Side-chain changes in a nanobody against a MazG-like protein

The starting design was a nanobody (VHH) of 121 residues, modelled against helices and adjoining loops of an NTP pyrophosphohydrolase MazG-like domain-containing protein. All structures and outcomes here were computed, and none was confirmed by experiment.

Target sequence: MRDLIIKIEGWAVKRNLHMADPSKQTLKLGEEFGELCEGLAKGKPEQVKDSIGDMVVVLTILSMQLGTSLEECAEGAYDEIKNRKGKTINGMFVKEADLE

Starting design: QVQLVESGGGLVQAGDSLRLSCAASGLPVSTSLLGWFRQAPGREREFVASINPRGRTFYGTDSVKGRFAISRDNAKNTMYLQMNSLKPEDTAVYYCAAKDVRGTLKQELYWGQGTQVTVSS

Here is the predicted structure of the unmutated complex.
């Protein structure tokens, strides 16, 4: 995974995307999320897979435009959850503060 | 009113080193996405190097990578481009650029006026 993210970053740098305004990349993320939702709703497994991959590409570029990286963002997110206590209910993790 | 002022350009011989400086005002380099671009006559402006607020760097081409190093000095609010093993193909006007990555989604680069680097063989 890390080697692929580095390749995507290199792809973006070669095209001067990494210093561009993030507004268009943010709209592109919304587009890819919509394609994911469509794939799930209509039972299109290739579209679901492609949309997930495309969102990784978009998030990589967007994070660079915002002065960080996908790795930095993911590390921060994992640090927040790594010791979170709770239970899995109906396929969703419910943190302990939200349990009754 | 953001201002970026490049300095340190000049005429040098192939194989020489130069250090470019970009003094910033109205914008803190410590929390900005910073970069250097260059433009040779008759060519499009090309990306040279960037550094993000956490110090991660990117370089445009393999020939620049390993010869050039971007850095910053937060106390002086200044960024640098150290250029080693200069080649005639490095001859260009060098521009510093900066973007404040805190705030709104619409974030454009601020640009310096440029400094000439000429490398003779």
């Amino acid at each position: 995974m890390r080697d692929l993210i580095i390749k995507i970053e290199g792809w973006a740098v070669k095209r001067n995307l990494h210093m561009a305004d993030p507004s268009k990349q943010t709209l592109k993320l919304g587009e890819e999320f919509g394609e994911l939702c469509e794939g799930l709703a209509k039972g299109k497994p290739e579209q679901v897979k492609d949309s997930i991959g495309d969102m990784v590409v978009v998030l990589t570029i967007l994070s660079m435009q915002l002065g960080t990286s996908l790795e930095e963002c993911a590390e921060g997110a994992y640090d927040e959850i790594k010791n979170r206590k709770g239970k899995t209910i109906n396929g969703m993790f419910v943190k302990e503060a939200d349990l009754e | 009113q953001v201002q970026l002022v490049e300095s340190g350009g000049g005429l040098v011989q192939a194989g020489d080193s130069l250090r470019l400086s970009c003094a910033a005002s109205g914008l803190p380099v410590s929390t900005s996405l910073l970069g250097w671009f260059r433009q040779a006559p008759g060519r499009e402006r090309e990306f040279v190097a960037s550094i993000n607020p956490r110090g991660r760097t990117f370089y445009g081409t393999d020939s620049v990578k390993g010869r050039f190093a971007i850095s910053r000095d937060n106390a002086k609010n200044t960024m640098y481009l150290q250029m080693n093993s200069l080649k005639p193909e490095d001859t260009a006007v060098y521009y510093c650029a900066a973007k404040d990555v805190r705030g709104t989604l619409k974030q454009e680069l601020y640009w310096g006026q440029g400094t000439q680097v000429t490398v003779s063989s």

Numbering is sequential along each chain, and residues belong to the binder unless assigned to the target. Target Met19 lay among Leu33 of CDR1, framework residues Phe37 and Phe47, and Leu109 of CDR3. In CDR2, Asn52 and Pro53 rested on target Gly67, and Arg56 formed a salt bridge with target Glu9. Lys99 and Gln107 of CDR3 added hydrogen bonds.

The first variant, Gly35Ser, changed a CDR1 glycine that grazed target Met19. Its predicted affinity fell below that of the starting design. It could not be placed on the target with confidence, so the cause was unclear, though a side chain may fit poorly here.

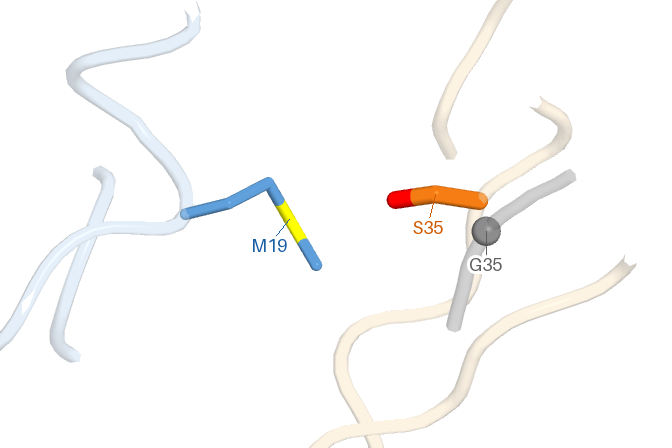
Gly35Ser beside target Met19, with the old residue in gray, the new in orange and the target in blue. Here and below, any dashes link polar atoms that lie close in one sampled model; the text goes by what most predictions agree on, which may be fewer bonds.

Lys106Tyr replaced a CDR3 lysine in faint contact with target Asp21. No effect on affinity was expected, and the lysine stayed. The tyrosine lay against target Ser23, a contact that apparently added little.

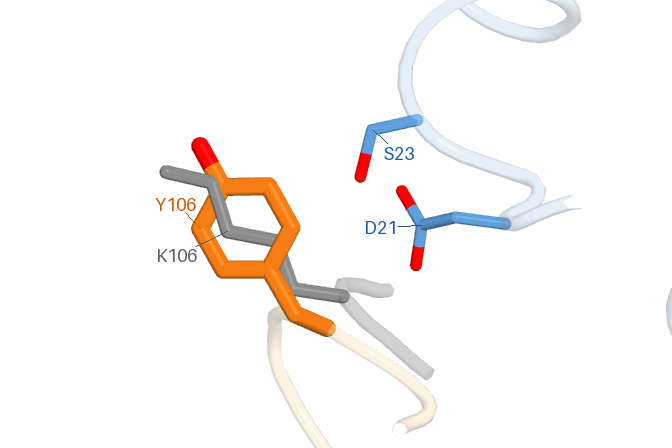
Lys106Tyr with target Asp21 and Ser23.

Leu33Ile reshaped a side chain that rested on target Met19. With this mutation, the binder was predicted to grip the target more tightly, and the variant became the working design. Isoleucine kept that contact and also reached target Gln65 and Gly67. Branching closer to the backbone probably let the same hydrophobic volume fit against both stretches of the target.

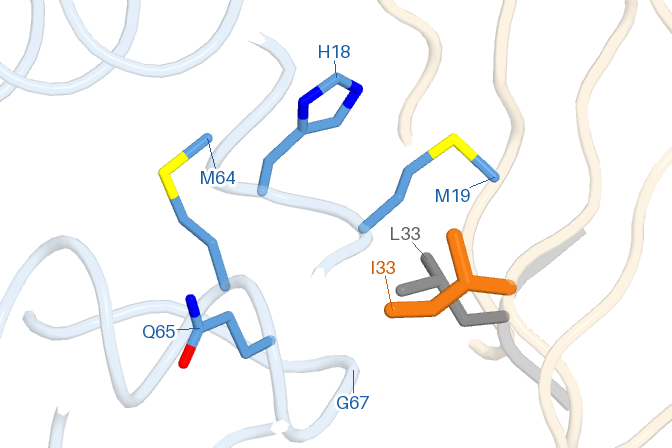
Leu33Ile with target Met19, Gln65 and Gly67.

Phe58Gln removed a CDR2 ring that lay on target Val13 and Met64. The computed strength of binding shrank, so phenylalanine was kept. Glutamine touched the same residues, but its polar amide was presumably a poorer partner for their nonpolar side chains.

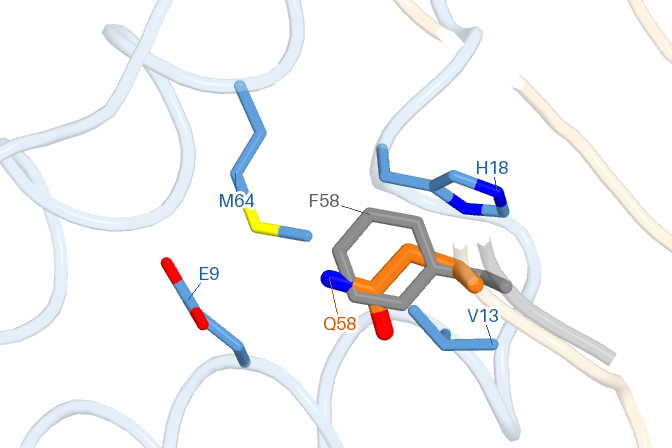
Phe58Gln with target Glu9, Val13, His18 and Met64.

Ile33Val shortened the side chain spanning target Met19, Gln65 and Gly67. Predicted affinity sank far below that of the working design. Valine retained only the methionine contact. Since it branches just as isoleucine does, the position seemed to need length as well as shape.

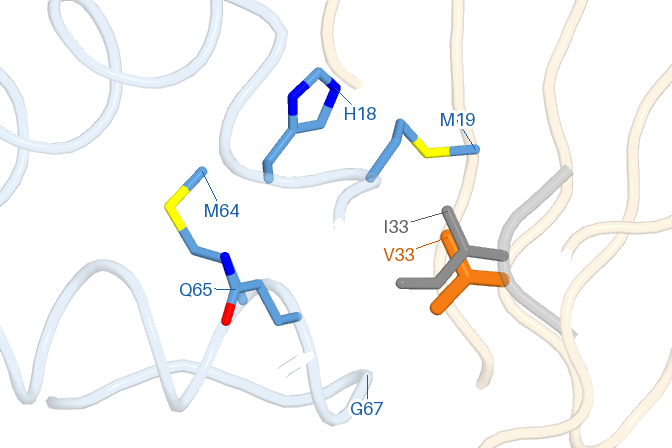
Ile33Val with target Met19, Gln65 and Gly67.

Arg54Asn altered a CDR2 arginine that leaned on target Glu72 and formed a salt bridge with it. The expected effect on affinity was strongly detrimental. Asparagine still made a hydrogen bond to the glutamate, but a short, neutral group probably could not replace the attraction between opposite charges.

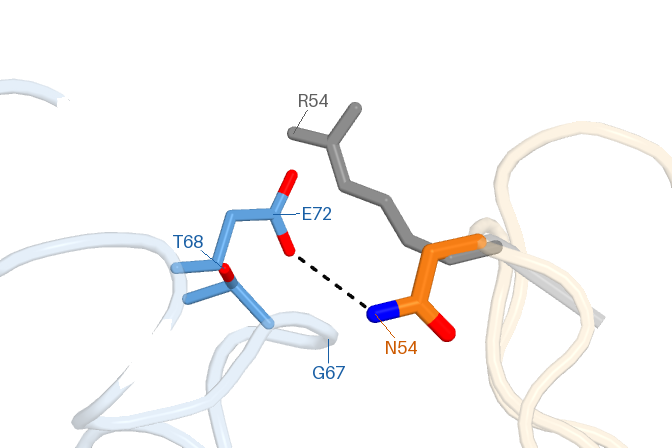
Arg54Asn with target Gly67, Thr68 and Glu72.

Pro53Tyr put an aromatic side chain where proline sat against target Gly67. The modelled grip became much looser, and no reliable placement emerged. A glycine lets a partner come close to the backbone, and tyrosine may have been unable to match proline's compact, rigid fit.

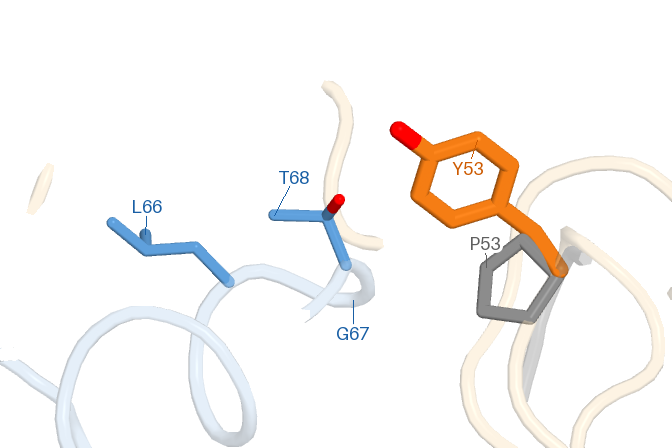
Pro53Tyr with target Leu66, Gly67 and Thr68.

Asn52Lys changed the neighboring residue, which also rested on target Gly67. Predicted binding weakened sharply. The variant's position on the target was uncertain, leaving no contacts to interpret, but a long, charged side chain might be hard to accommodate so near the target's backbone.

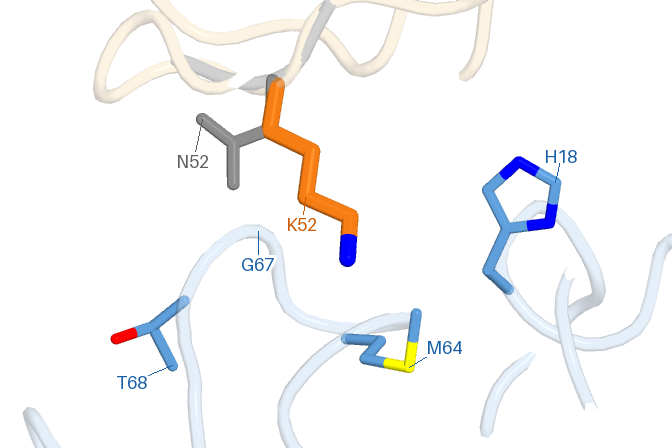
Asn52Lys laid onto the earlier design's pose, with target His18, Met64, Gly67 and Thr68.

Val101Ala trimmed a CDR3 residue lying against target Leu66 and Gly67. Its computed affinity dropped below that of the working design. Alanine only brushed those residues, which suggested that valine's methyl groups supplied useful hydrophobic packing.

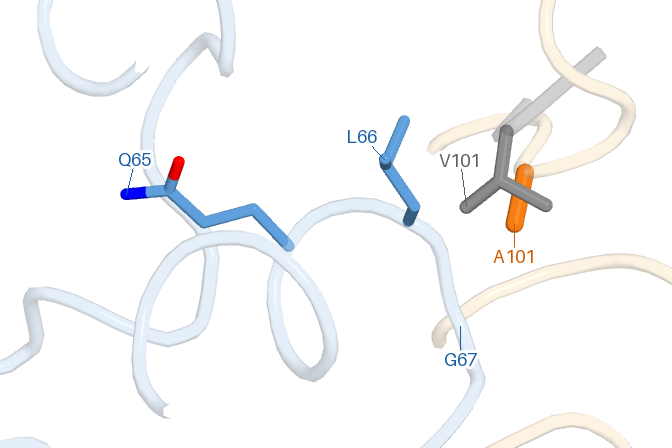
Val101Ala with target Gln65, Leu66 and Gly67.

Gln107Tyr enlarged a residue that touched target Pro22. The predicted effect on affinity was detrimental, and glutamine remained. Tyrosine kept that contact and reached target Leu66, but Val101 lost its contact with target Gly67. The ring may have gained its place at the expense of nearby packing.

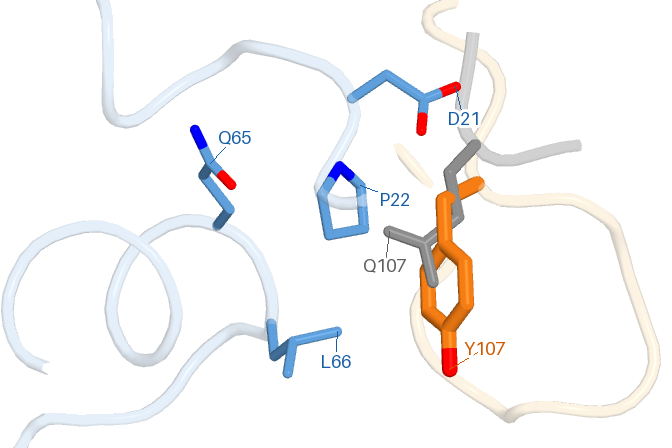
Gln107Tyr with target Asp21, Pro22, Gln65 and Leu66.

Lys106Pro returned to the lysine that skimmed target Asp21. Once it was made, the binder was expected to hold the target more tightly, and the mutation joined Leu33Ile in the working design. Proline itself hardly met target Asp21 and Ser23, but neighboring Leu105 now settled on target Pro22. Because proline restricts the backbone as lysine and tyrosine do not, the benefit plausibly came from shaping CDR3.

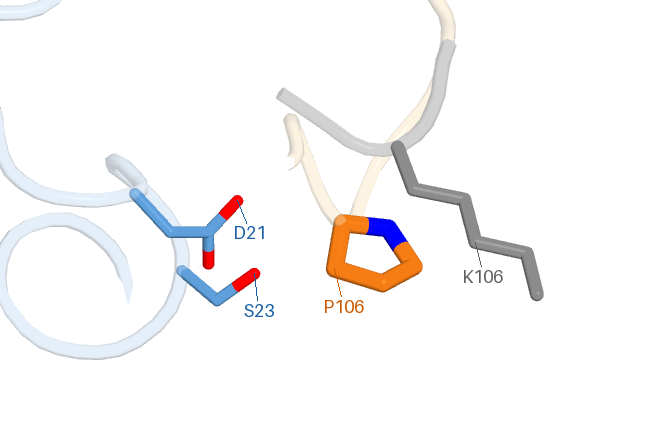
Lys106Pro with target Asp21 and Ser23.

Gly35Tyr placed a large side chain on the glycine at the edge of target Met19. The modelled strength of binding fell steeply. Tyrosine pressed against the methionine and Phe58 gained target Glu9, but Ile33 lost target Met19 and Gln65, and Phe37 lost target Asn16. Together with the serine result, this suggested that glycine left room for its neighbors to close on the target.

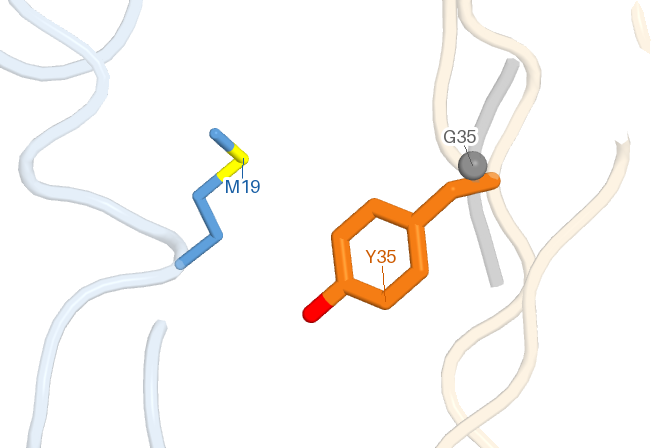
Gly35Tyr with target Met19.

Leu105Val shortened a CDR3 residue that now lay on target Pro22 and Ser23. Predicted affinity stayed level with that of the working design, which kept its leucine. Valine touched only the proline, so the serine contact appeared dispensable.

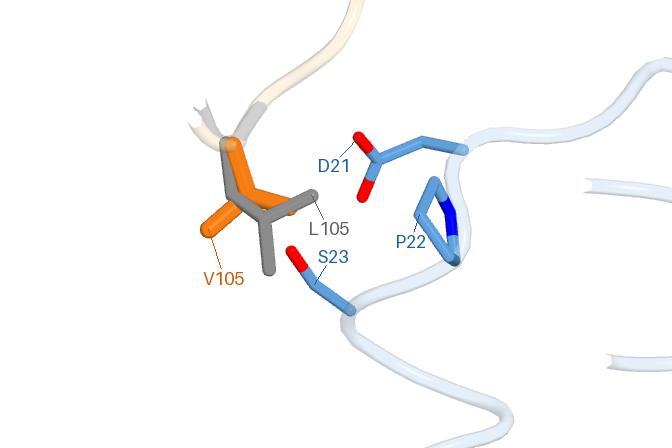
Leu105Val with target Asp21, Pro22 and Ser23.

Pro53Glu exchanged the proline on target Gly67 for a flexible, acidic residue. The computed effect on affinity was severely detrimental. Glutamate scarcely reached the glycine. With two very different replacements faring badly, proline's close fit or its restraint of CDR2 probably mattered.

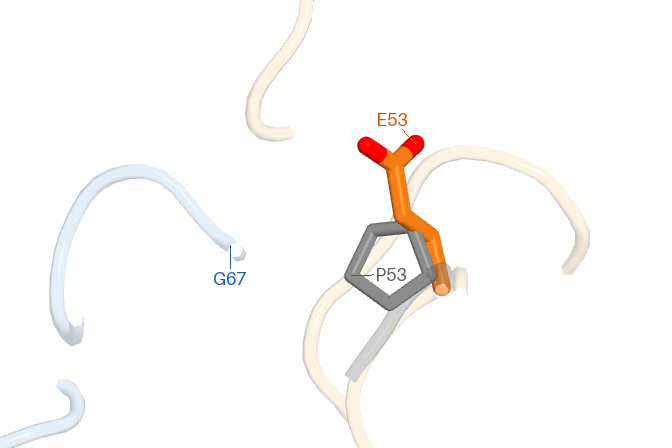
Pro53Glu with target Gly67.

Ser50Phe replaced a CDR2 serine that formed a hydrogen bond with target His18. The resulting binder was predicted to hold the target far more loosely, and it had no dependable bound arrangement. Phenylalanine lacks the hydroxyl and may also have crowded the histidine.

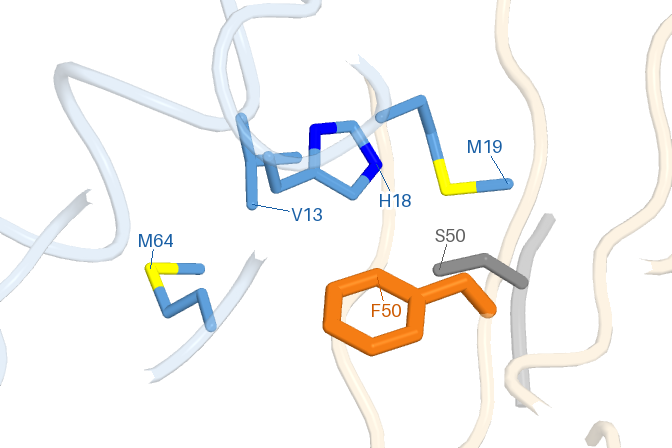
Ser50Phe with target Val13, His18, Met19 and Met64.

Ser50Leu substituted an aliphatic side chain for the same partner of target His18. The expected strength of binding shrank greatly, and again the complex could not be modelled with confidence. Added bulk and loss of the polar group remained plausible causes.

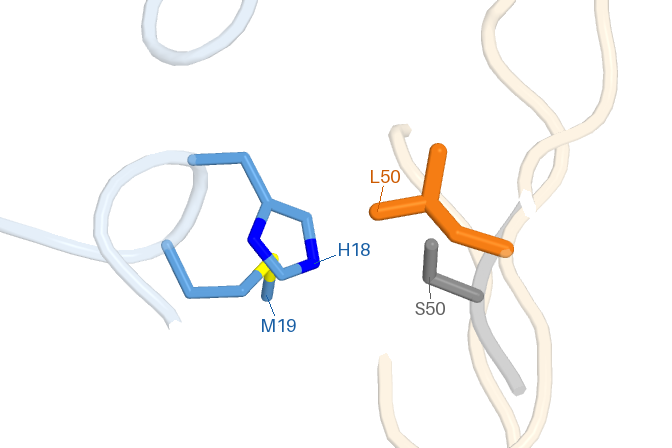
Ser50Leu with target His18 and Met19.

Phe58Tyr added a hydroxyl to the ring on target Val13 and Met64. Its predicted affinity roughly matched that of the working design, and phenylalanine was retained. Tyrosine preserved both contacts and also touched target Glu9. Set beside the glutamine variant, this pointed to the aromatic ring as the useful feature.

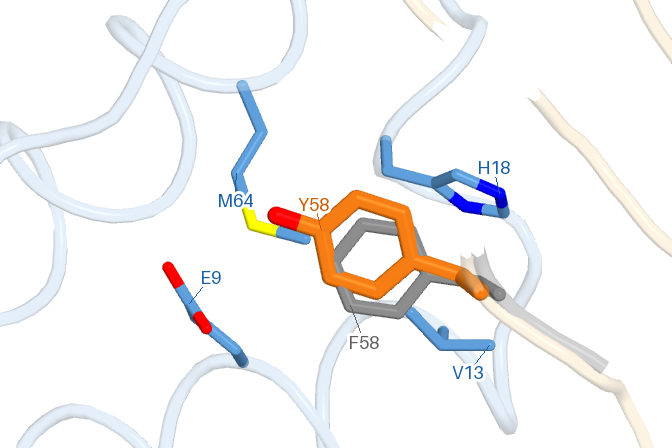
Phe58Tyr with target Glu9, Val13, His18 and Met64.

Ser50Asp put a carboxylate in place of the hydroxyl that bonded to target His18. The modelled effect on affinity was strongly detrimental. Aspartate still made a hydrogen bond to the histidine, and Phe58 gained a contact with target Glu9, so the contacts did not explain the loss. Burying a charge may have been costly, and all three replacements at this position were larger than serine.

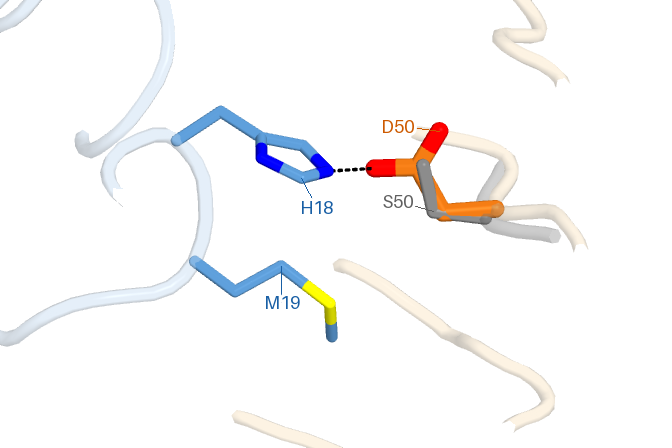
Ser50Asp with target His18 and Met19.

The best design overall was Leu33Ile/Lys106Pro. It was predicted to bind far better than the starting design, with moderate confidence in the modelled interface.

Final design: QVQLVESGGGLVQAGDSLRLSCAASGLPVSTSILGWFRQAPGREREFVASINPRGRTFYGTDSVKGRFAISRDNAKNTMYLQMNSLKPEDTAVYYCAAKDVRGTLPQELYWGQGTQVTVSS

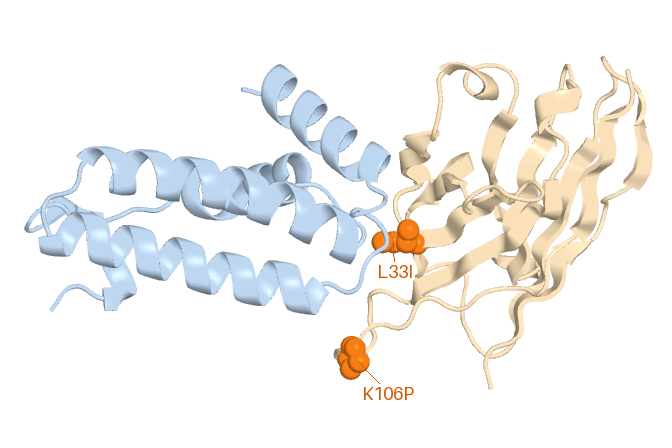
The final complex, with the target in pale blue, the binder in pale orange and the side chains of Ile33 and Pro106 as orange spheres.

The predictions favored a binder that surrounded target Met19 with Ile33, Phe37 and Phe47 while leaving position 35 as glycine. They preferred an aromatic ring at 58 over target Val13 and Met64, and the close fit of Asn52, Pro53 and Val101 around target Gly67. Among polar contacts, they favored a small, neutral serine at 50 for target His18 and a positive arginine at 54 for target Glu72. The Arg56 salt bridge to target Glu9 and the Lys99 hydrogen bonds to the backbone of target Ala20 and Gln65 persisted, although these positions, like the two framework phenylalanines, were never varied. In CDR3, proline was preferred at 106, with Gln107 and either leucine or valine at 105 against target Pro22.

The predictions disfavored shortening the side chains at 33 and 101, losing the ring at 58 or the charge at 54, and enlarging residues 35, 50, 52, 53 or 107. At 35 and 107, a new contact did not make up for the packing lost around it.